# Redesigning a nanobody against a Paracoccus LuxR family regulator

The target was a LuxR family transcriptional regulator from Paracoccus: MLEQLIPNFREVQDYLYSVGSTGWILGLNVDFINAEHLLNRFPESWNKIYVEHNYIFRDPIVAWASSREGALRWSEVPIDDIGGLFEAARAYGLTYGAVLAKKVNGRRSFLTVARNDRELTDAELATLNVKFSSWLDILYNFATLTPGELDVLKAQRDGMSYKEAARALGISPATVKVRLERSKTKLGAASATNAVAIAMARHYFD

The starting nanobody, numbered sequentially along its chain, was: DVQLQASGGGSVQAGGSLRLSCVASQNLSSGDVMGWYRQVPGSQRERVALIQDDLISYAGSVEGRFTISRDNAKNSIYLQMNNLKPEDSAVYYCRANVNGIYWGQGTQVTVSS

Here is the predicted structure of the unmutated complex.
């Protein structure tokens, strides 16, 4: 699923582990409770403790990322850790880290990385921010599909040929093809199948 | 590129006060993270204070003594340092995080006992 949305996602995961050797979390198009995509690569032992102690309600990183934008080391987040979350996390290898949050076309996303050995350097944080911004631009900074383009994508989702779609929509098969190509370009898709998958993932059919 | 110019350092007796200023070369949003760091020779820079919109955070060693503030009209942040101690002696740097991290050149604070 997400590999179809971000080019070279294997390389993306390798990079994230290089700056966050303990693990990382990527949340795409999130609100407090829900996410379009959530990849959690933190240690399962920590994730269990986090849930058991309801740390989500006391987590300065969550509080910051839900309402602010930027790229900060955990130690630089301007919200006090009154619940002692950072101290508890150290026992699980989450000693240092960074959080990034950004909103693109009304869609808020976040990334956090963790490591046990040292703080991220300024250069590492800047590079991480550029990459995160670039991934979000690919995913969410796109031209709006027209109603006609969306109708053609729906016909493809439903398995219609170009002729069947043309008849159903009252347009020529050539117009179906043009709208499909424009939709692929706008979504950054390599194929009609990929375009439909992207449109489904972004909830364009809902 | 953002240029940051820090000023207001100097020498003061323990218990005294100083006010640092940092002016940015271009408009910064209140949503950009700005702050003050300090460095003693041979050590890493350490966070002193950060500000983003209405969010403010201090290092524990300065909380209650230092106050960060922002003047959006002047594109500036300030650090009011009260009840200064010899251990506060350092070069103080302002920092902005605006599509990248930018540092001022620093201003020396020296607190004598």
């Amino acid at each position: 699923m997400l590999e179809q949305l971000i080019p070279n996602f294997r390389e993306v995961q390798d990079y994230l582990y290089s700056v966050g050797s303990t693990g990382w979390i990527l949340g795409l198009n999130v609100d407090f409770i829900n996410a379009e995509h959530l990849l959690n690569r933190f240690p399962e032992s920590w994730n269990k403790i986090y849930v058991e102690h309801n740390y989500i309600f006391r987590d300065p990183i969550v509080a910051w990322a839900s309402s602010r934008e930027g790229a900060l080391r955990w130690s630089e987040v301007p919200i006090d850790d009154i619940g002692g979350l950072f101290e508890a996390a150290r026992a699980y290898g989450l000693t240092y880290g960074a959080v990034l949050a950004k909103k693109v076309n009304g869609r808020r996303s976040f990334l956090t990385v963790a490591r046990n050995d040292r703080e991220l350097t300024d250069a590492e944080l800047a590079t991480l921010n550029v990459k995160f911004s670039s991934w979000l631009d690919i995913l969410y900074n796109f031209a709006t599909l027209t109603p006609g383009e969306l109708d053609v994508l729906k016909a493809q989702r439903d398995g219609m040929s170009y002729k069947e779609a043309a008849r159903a929509l009252g347009i020529s098969p050539a117009t179906v093809k043009v709208r499909l190509e424009r939709s692929k370009t706008k979504l950054g898709a390599a194929s009609a199948t990929n375009a439909v998958a992207i449109a489904m993932a972004r909830h364009y059919f809902d | 590129d953002v240029q940051l110019q820090a000023s207001g350092g100097g020498s003061v007796q323990a218990g005294g006060s100083l006010r640092l200023s940092c002016v940015a070369s271009q408009n910064l949003s209140s949503g950009d993270v700005m702050g003050w760091y300090r460095q003693v020779p041979g050590s890493q820079r350490e966070r002193v204070a950060l500000i983003q919109d209405d969010l403010i955070s201090y290092a524990g060693s300065v909380e209650g003594r230092f106050t960060i503030s922002r003047d959006n009209a002047k594109n500036s942040i300030y650090l009011q340092m009260n009840n200064l101690k010899p251990e506060d002696s350092a070069v103080y740097y302002c920092r902005a995080n605006v599509n990248g991290i930018y540092w001022g050149q620093g201003t020396q604070v020296t607190v004598s006992s």

Every structure and binding outcome here came from prediction, and nothing was measured in a lab.

Round 1. With the starting nanobody as the template, G31V/D53N/R95N came out far behind in the prediction. The binder's Asp53, in CDR2, had formed a salt bridge with the target's Arg68. Its Arg95, in CDR3, had formed another with the target's Glu76, despite lying near the target's positively charged Arg73. Gly31, in CDR1, had only grazed the target's Glu69. The variant could not be placed reliably, so its own contacts were unknown. Asparagine can hydrogen bond but carries no charge, which made the loss of the salt bridges a plausible cause, though the three substitutions could not be judged separately.

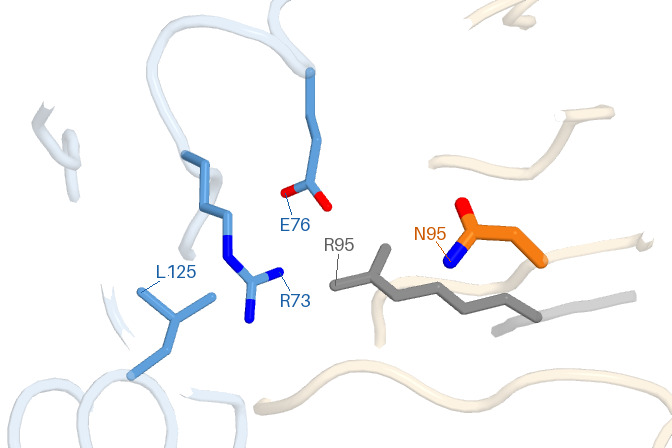
R95N near the target's Arg73, Glu76 and Leu125, with the old side chain in gray, the new one in orange and target residues in blue. These views use one predicted model apiece and draw its polar contacts as dashes; some don't hold up in repeat predictions, and the text doesn't count them.

Round 2. L50H was expected to be a weaker binder than the template. Leu50, in the binder's CDR2, had packed against Glu76 on a target helix. Even an acidic residue has a short hydrocarbon stretch on which leucine can rest. Histidine offered a flat, more polar ring instead, and no dependable binding mode emerged. Because this substitution came alone, it suggested that leucine's shape or nonpolar character mattered here.

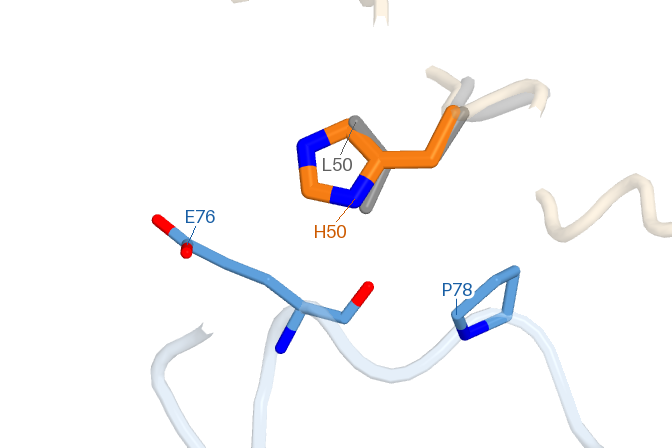
L50H beside the target's Glu76 and Pro78.

Round 3. The single substitution L55Y put the design far behind in the prediction. The binder's Leu55, also in CDR2, had nestled against the target's loop residues Arg68, Pro78 and Ile79. Proline, isoleucine and the hydrocarbon stem of arginine make a natural seat for a nonpolar side chain. Tyrosine is longer, stiffer and tipped with a hydroxyl, and it may have fitted that seat poorly. The modelled complex was too uncertain to show an actual clash.

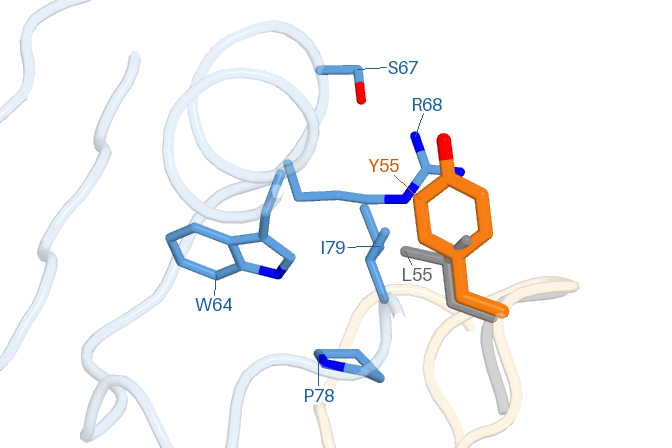
L55Y among the target's Trp64, Ser67, Arg68, Pro78 and Ile79.

Round 4. G31E/L50Y/R95V was expected to be a much weaker binder. In the template, Leu50 and Arg95 had both engaged the target's Glu76, the former by packing and the latter by charge. Tyrosine put a bulky ring in place of the leucine, and valine had neither arginine's reach nor its charge. Glutamate at binder position 31 also risked repelling the target's Glu69, which the glycine had brushed. Any of these could have contributed, and the variant's position on the target remained unresolved.

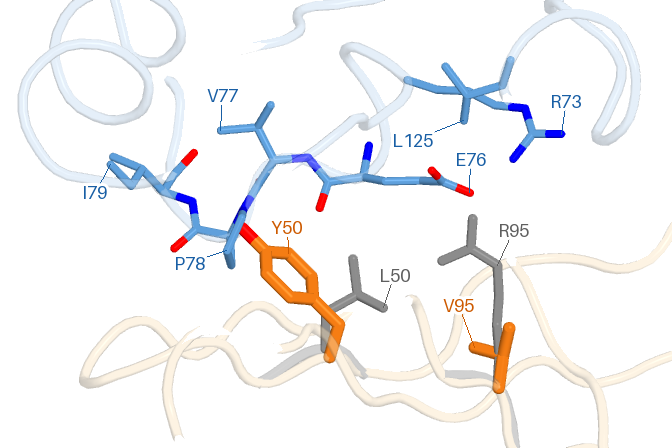
R95V and L50Y near the target's Arg73, Glu76, Pro78 and Ile79, with the two designs superimposed.

Round 5. Three CDR2 substitutions, D53S/L55V/S57L, finished far behind the template in the prediction. Serine removed the charge that the binder's Asp53 had paired with the target's Arg68. Valine, a carbon shorter than Leu55, may have been unable to span the target's Arg68, Pro78 and Ile79. Leucine, meanwhile, added bulk where the small Ser57 had rested on the target's Pro78. With no trustworthy arrangement of the complex, these remained possible explanations.

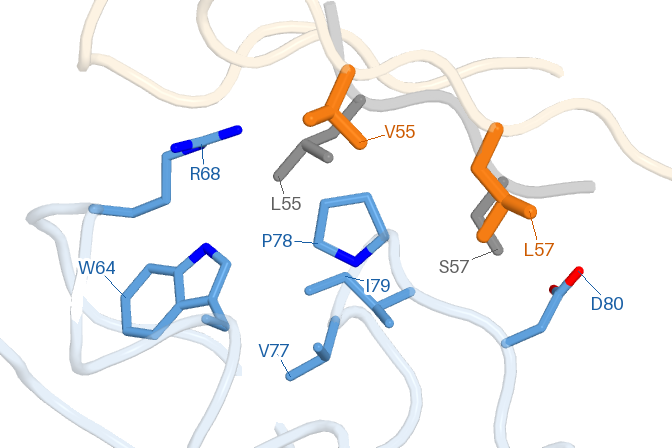
L55V and S57L near the target's Trp64, Arg68 and the loop from Val77 to Asp80.

Round 6. On its own, S57W gave what was expected to be a far weaker binder. Ser57 had sat against the target's Pro78, and aromatic rings often stack well on proline. Here, however, the prediction failed to settle on a binding mode. A reasonable inference was that the binder lay too close to this target loop to accommodate the largest amino acid.

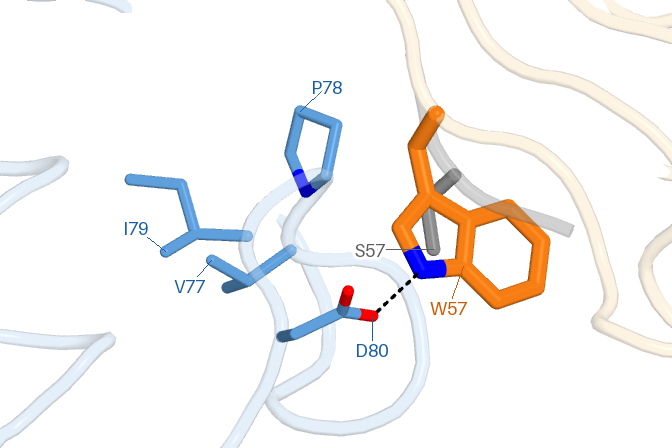
S57W next to the target's Val77, Pro78, Ile79 and Asp80.

Round 7. D53E/D54P/R95T fell a long way behind in the prediction. The binder's neighboring Asp53 and Asp54 had both formed salt bridges with the target's Arg68. Glutamate kept the charge at position 53 but moved it farther out, while proline removed it at 54 and constrained the CDR2 backbone. Threonine could not reproduce Arg95's salt bridge to the target's Glu76. Disturbing both charged sites may have been too much, although no clear model of the bound variant was available to confirm that.

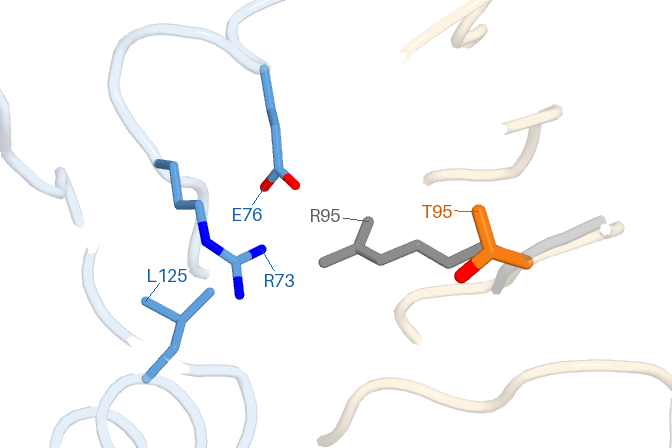
R95T near the target's Arg73, Glu76 and Leu125, with the two designs superimposed.

Round 8. The prediction placed D54E/S57H/I101V well behind the template, by a large margin. Two of these substitutions were chemically mild. Glutamate lengthened the binder's Asp54, a partner of the target's Arg68, and valine trimmed Ile101, a CDR3 residue that had leaned on the target's Asp122. Histidine was a bigger departure, setting a ring where Ser57 had met the target's Pro78. Crowding there would have agreed with round 6, but the variant did not dock convincingly and the milder changes could not be cleared.

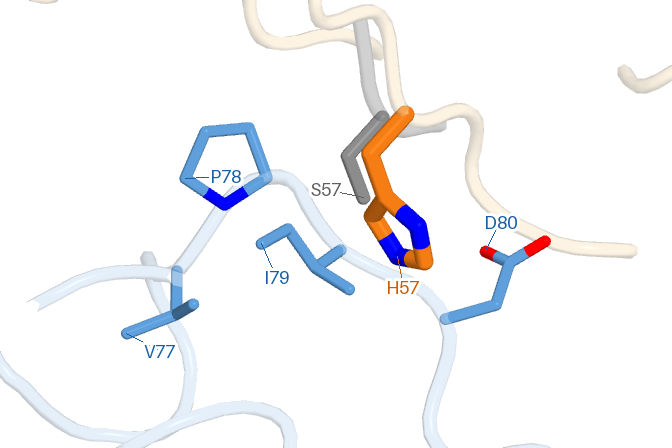
S57H alongside the target's Val77, Pro78, Ile79 and Asp80.

Round 9. Q52N/L55Y/I56T, all in CDR2, was expected to be a much weaker binder. The binder's Gln52 had hydrogen bonded to the target's Trp64 and to the backbone of its Glu69, while lying against its Arg68. Asparagine carries the same amide on a shorter stem and might have fallen short. Ile56 had made only glancing contact with the target's Pro78. The variant's placement was unreliable, and since L55Y alone had caused a large predicted loss, the result said little about its companions.

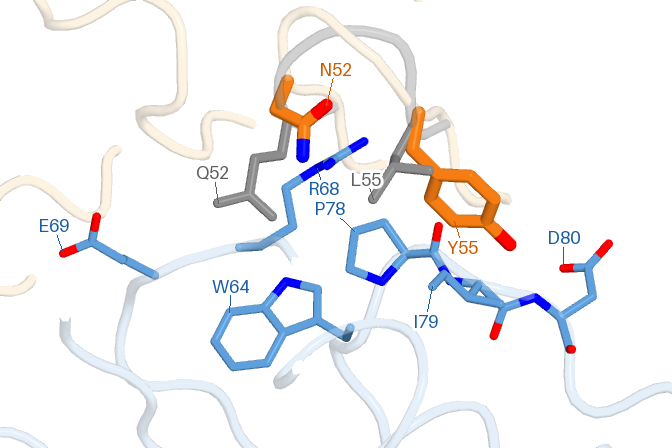
L55Y and Q52N near the target's Trp64, Arg68, Glu69, Pro78 and Ile79, with the two designs superimposed.

Round 10. L50S/L55V/S57E also came out far behind in the prediction. Both leucines shrank, which probably thinned the binder's packing against the target's Glu76 on one side and its Arg68, Pro78 and Ile79 on the other. Glutamate replaced the compact Ser57 with a longer, negative side chain beside a target loop that already carried the acidic Asp80. Lost packing and charge repulsion were both plausible, but no credible complex emerged to distinguish them.

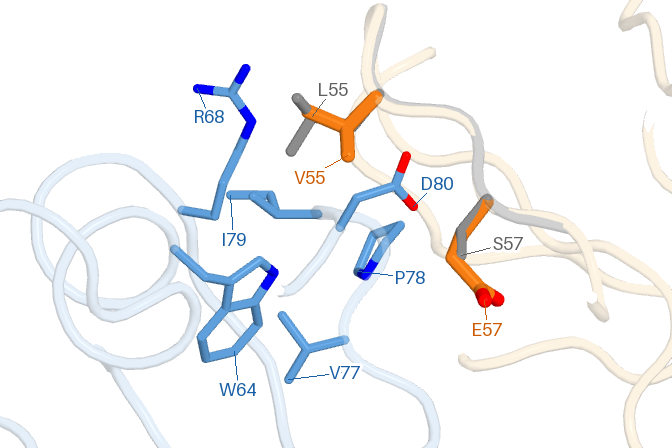
L55V and S57E near the target's Trp64, Arg68, Pro78, Ile79 and Asp80, with the two designs superimposed.

Round 11. For G31H/Q52L/I56M, the expectation was a far weaker binder. Leucine is close to glutamine in size, but its side chain could not make the hydrogen bonds that Gln52 had made to the target's Trp64 and Glu69 backbone. The other substitutions altered binder residues at the fringe of the interface, near the target's Glu69 and Pro78. The missing amide was an obvious suspect, though it was not tested alone and the variant's contacts could not be read.

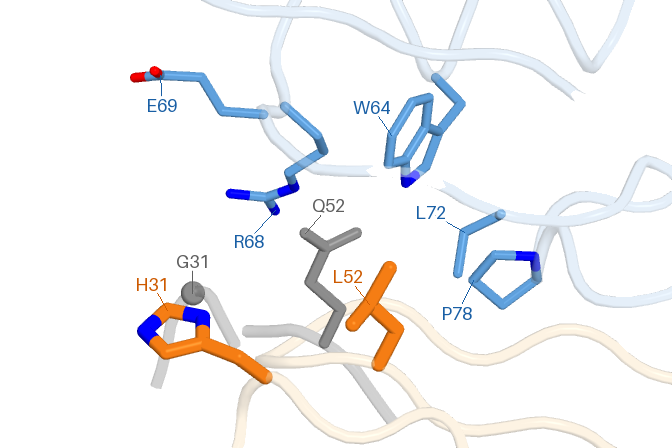
Q52L and G31H near the target's Trp64, Arg68, Glu69, Leu72 and Pro78.

Round 12. I101T came out ahead in the prediction and became the new template. The binder's Ile101 had merely packed against Asp122 on a target helix, whereas Thr101 hydrogen bonded to it through both side chain and backbone. Threonine kept isoleucine's branched shape while offering a hydroxyl to the carboxylate, a likely reason for the gain. Contacts shifted elsewhere too. The binder's Leu50 gained packing on the target's Pro78, Ser57 a hydrogen bond to its Asp80, and Arg95 packing on its Glu76. In exchange, the binder's framework residue Tyr37 lost a hydrogen bond to the target's Glu76, and Gln52 let go of the target's Arg68 and Glu69 backbone.

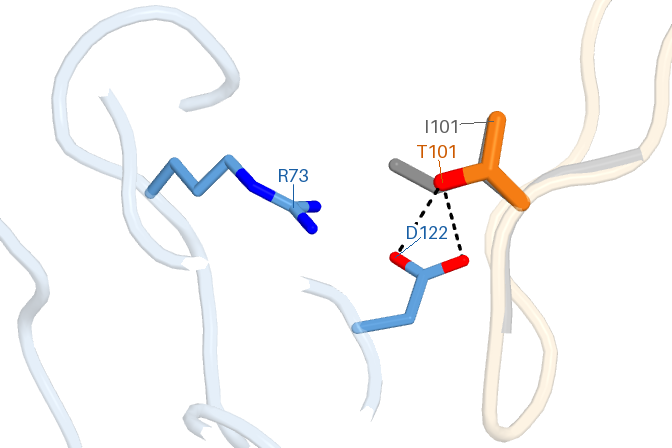
I101T near the target's Arg73 and Asp122, with the two designs superimposed.

Round 13. Built on the Thr101 template, V33I/L50R/R95K was expected to be a much weaker binder. Val33, in the binder's CDR1, had packed on Leu72 in a target strand, and isoleucine added a carbon to that contact. Arginine brought length and charge where Leu50 had rested on the target's Glu76 and Pro78. Lysine preserved Arg95's charge but lacked its broad, flat guanidinium group. Although both new basic residues might have paired with the target's Glu76, no reliable complex resulted, hinting that shape mattered as well as charge.

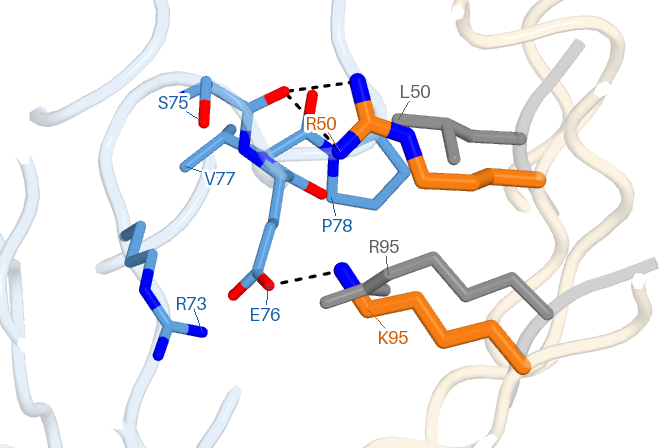
L50R and R95K near the target's Arg73, Ser75, Glu76, Val77 and Pro78.

Round 14. I56T/V98S/G100R was expected to be a stronger binder than the Thr101 template, and all three substitutions were carried forward. In CDR3, Gly100 had scarcely reached the target's Asp122, while Arg100 packed against it. Their opposite charges may have helped, but no salt bridge was seen. Thr56 only skimmed the target's Pro78, as isoleucine had, and neither Val98 nor Ser98 made a consistent target contact. Elsewhere, the binder's Gln52 gained packing on the target's Pro78, and the backbone of its Tyr58 hydrogen bonded to the target's Asp80. Arg100 supplied the most visible local change, but the gain belonged to the set.

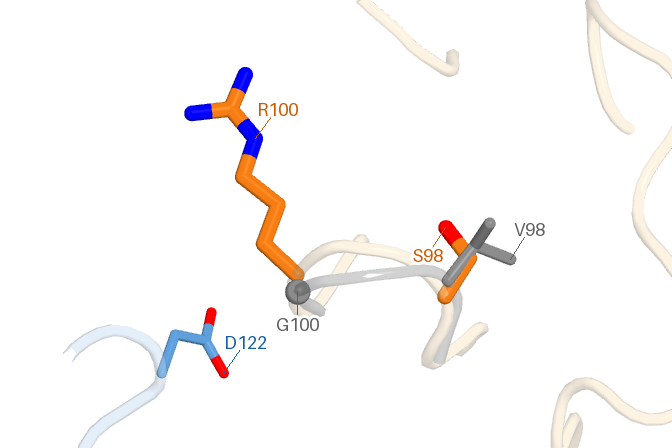
G100R and V98S, shown with the target's Asp122.

Round 15. Against this updated template, V33Q/Q52N/S57A landed far behind in the prediction. Glutamine put a polar group where the binder's Val33 had met the target's nonpolar Leu72. Asparagine shortened Gln52, which had hydrogen bonded to the target's Trp64 and packed on its Pro78. Alanine stayed small enough to lie against the target's Pro78 and Ile79, as Ser57 had, but lacked the hydroxyl for bonding to its Asp80. Each change threatened an existing contact, and the uncertain model could not show which mattered most.

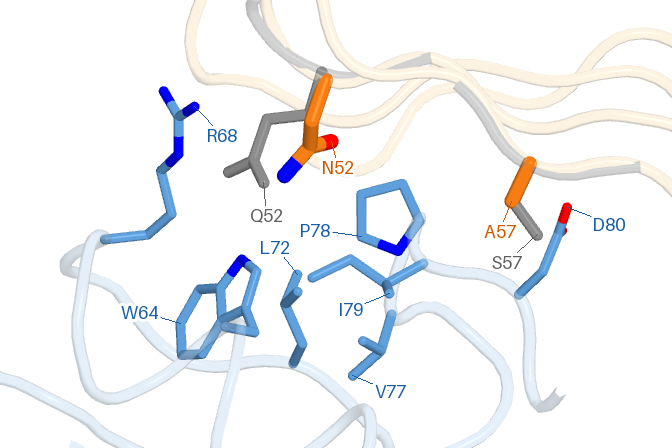
Q52N and S57A near the target's Trp64, Arg68, Leu72 and the loop from Val77 to Asp80, with the two designs superimposed.

The best design overall came from round 14 and carried I56T/V98S/G100R/I101T. It was expected to be a much stronger binder than the starting nanobody, although its modelled interface was only moderately confident.

Its sequence was: DVQLQASGGGSVQAGGSLRLSCVASQNLSSGDVMGWYRQVPGSQRERVALIQDDLTSYAGSVEGRFTISRDNAKNSIYLQMNNLKPEDSAVYYCRANSNRTYWGQGTQVTVSS

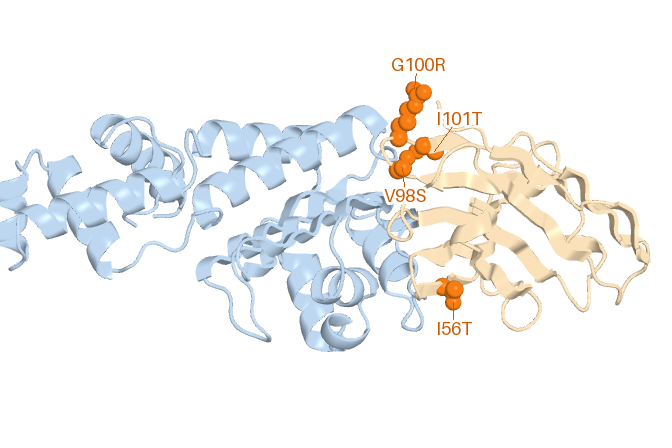
The final complex, with the target in pale blue, the binder in pale orange and side chains that differ from the start as orange spheres.

Against this target, the predictions favored a closely fitted CDR2. That meant leucines at binder positions 50 and 55 around the target's Pro78, glutamine at 52 reaching its Trp64, aspartates at 53 and 54 facing its Arg68, and a small serine at 57 bonding to its Asp80. Outside CDR2, the favored design kept the nonpolar Val33 on the target's Leu72, with Arg95 and Asn97 engaging its Glu76. Many of these preferences rested on combined substitutions, and Asn97 was never varied.

The clearest opportunity lay at the target's Asp122, where the predictions favored a hydrogen-bonding threonine at binder position 101 and, as part of a set, arginine at 100. The clearest things to avoid were histidine at 50, tyrosine at 55 and tryptophan at 57, each of which weakened predicted binding on its own. Combinations that disturbed the salt bridges to the target's Arg68 or Glu76 also fared poorly in every prediction that included them.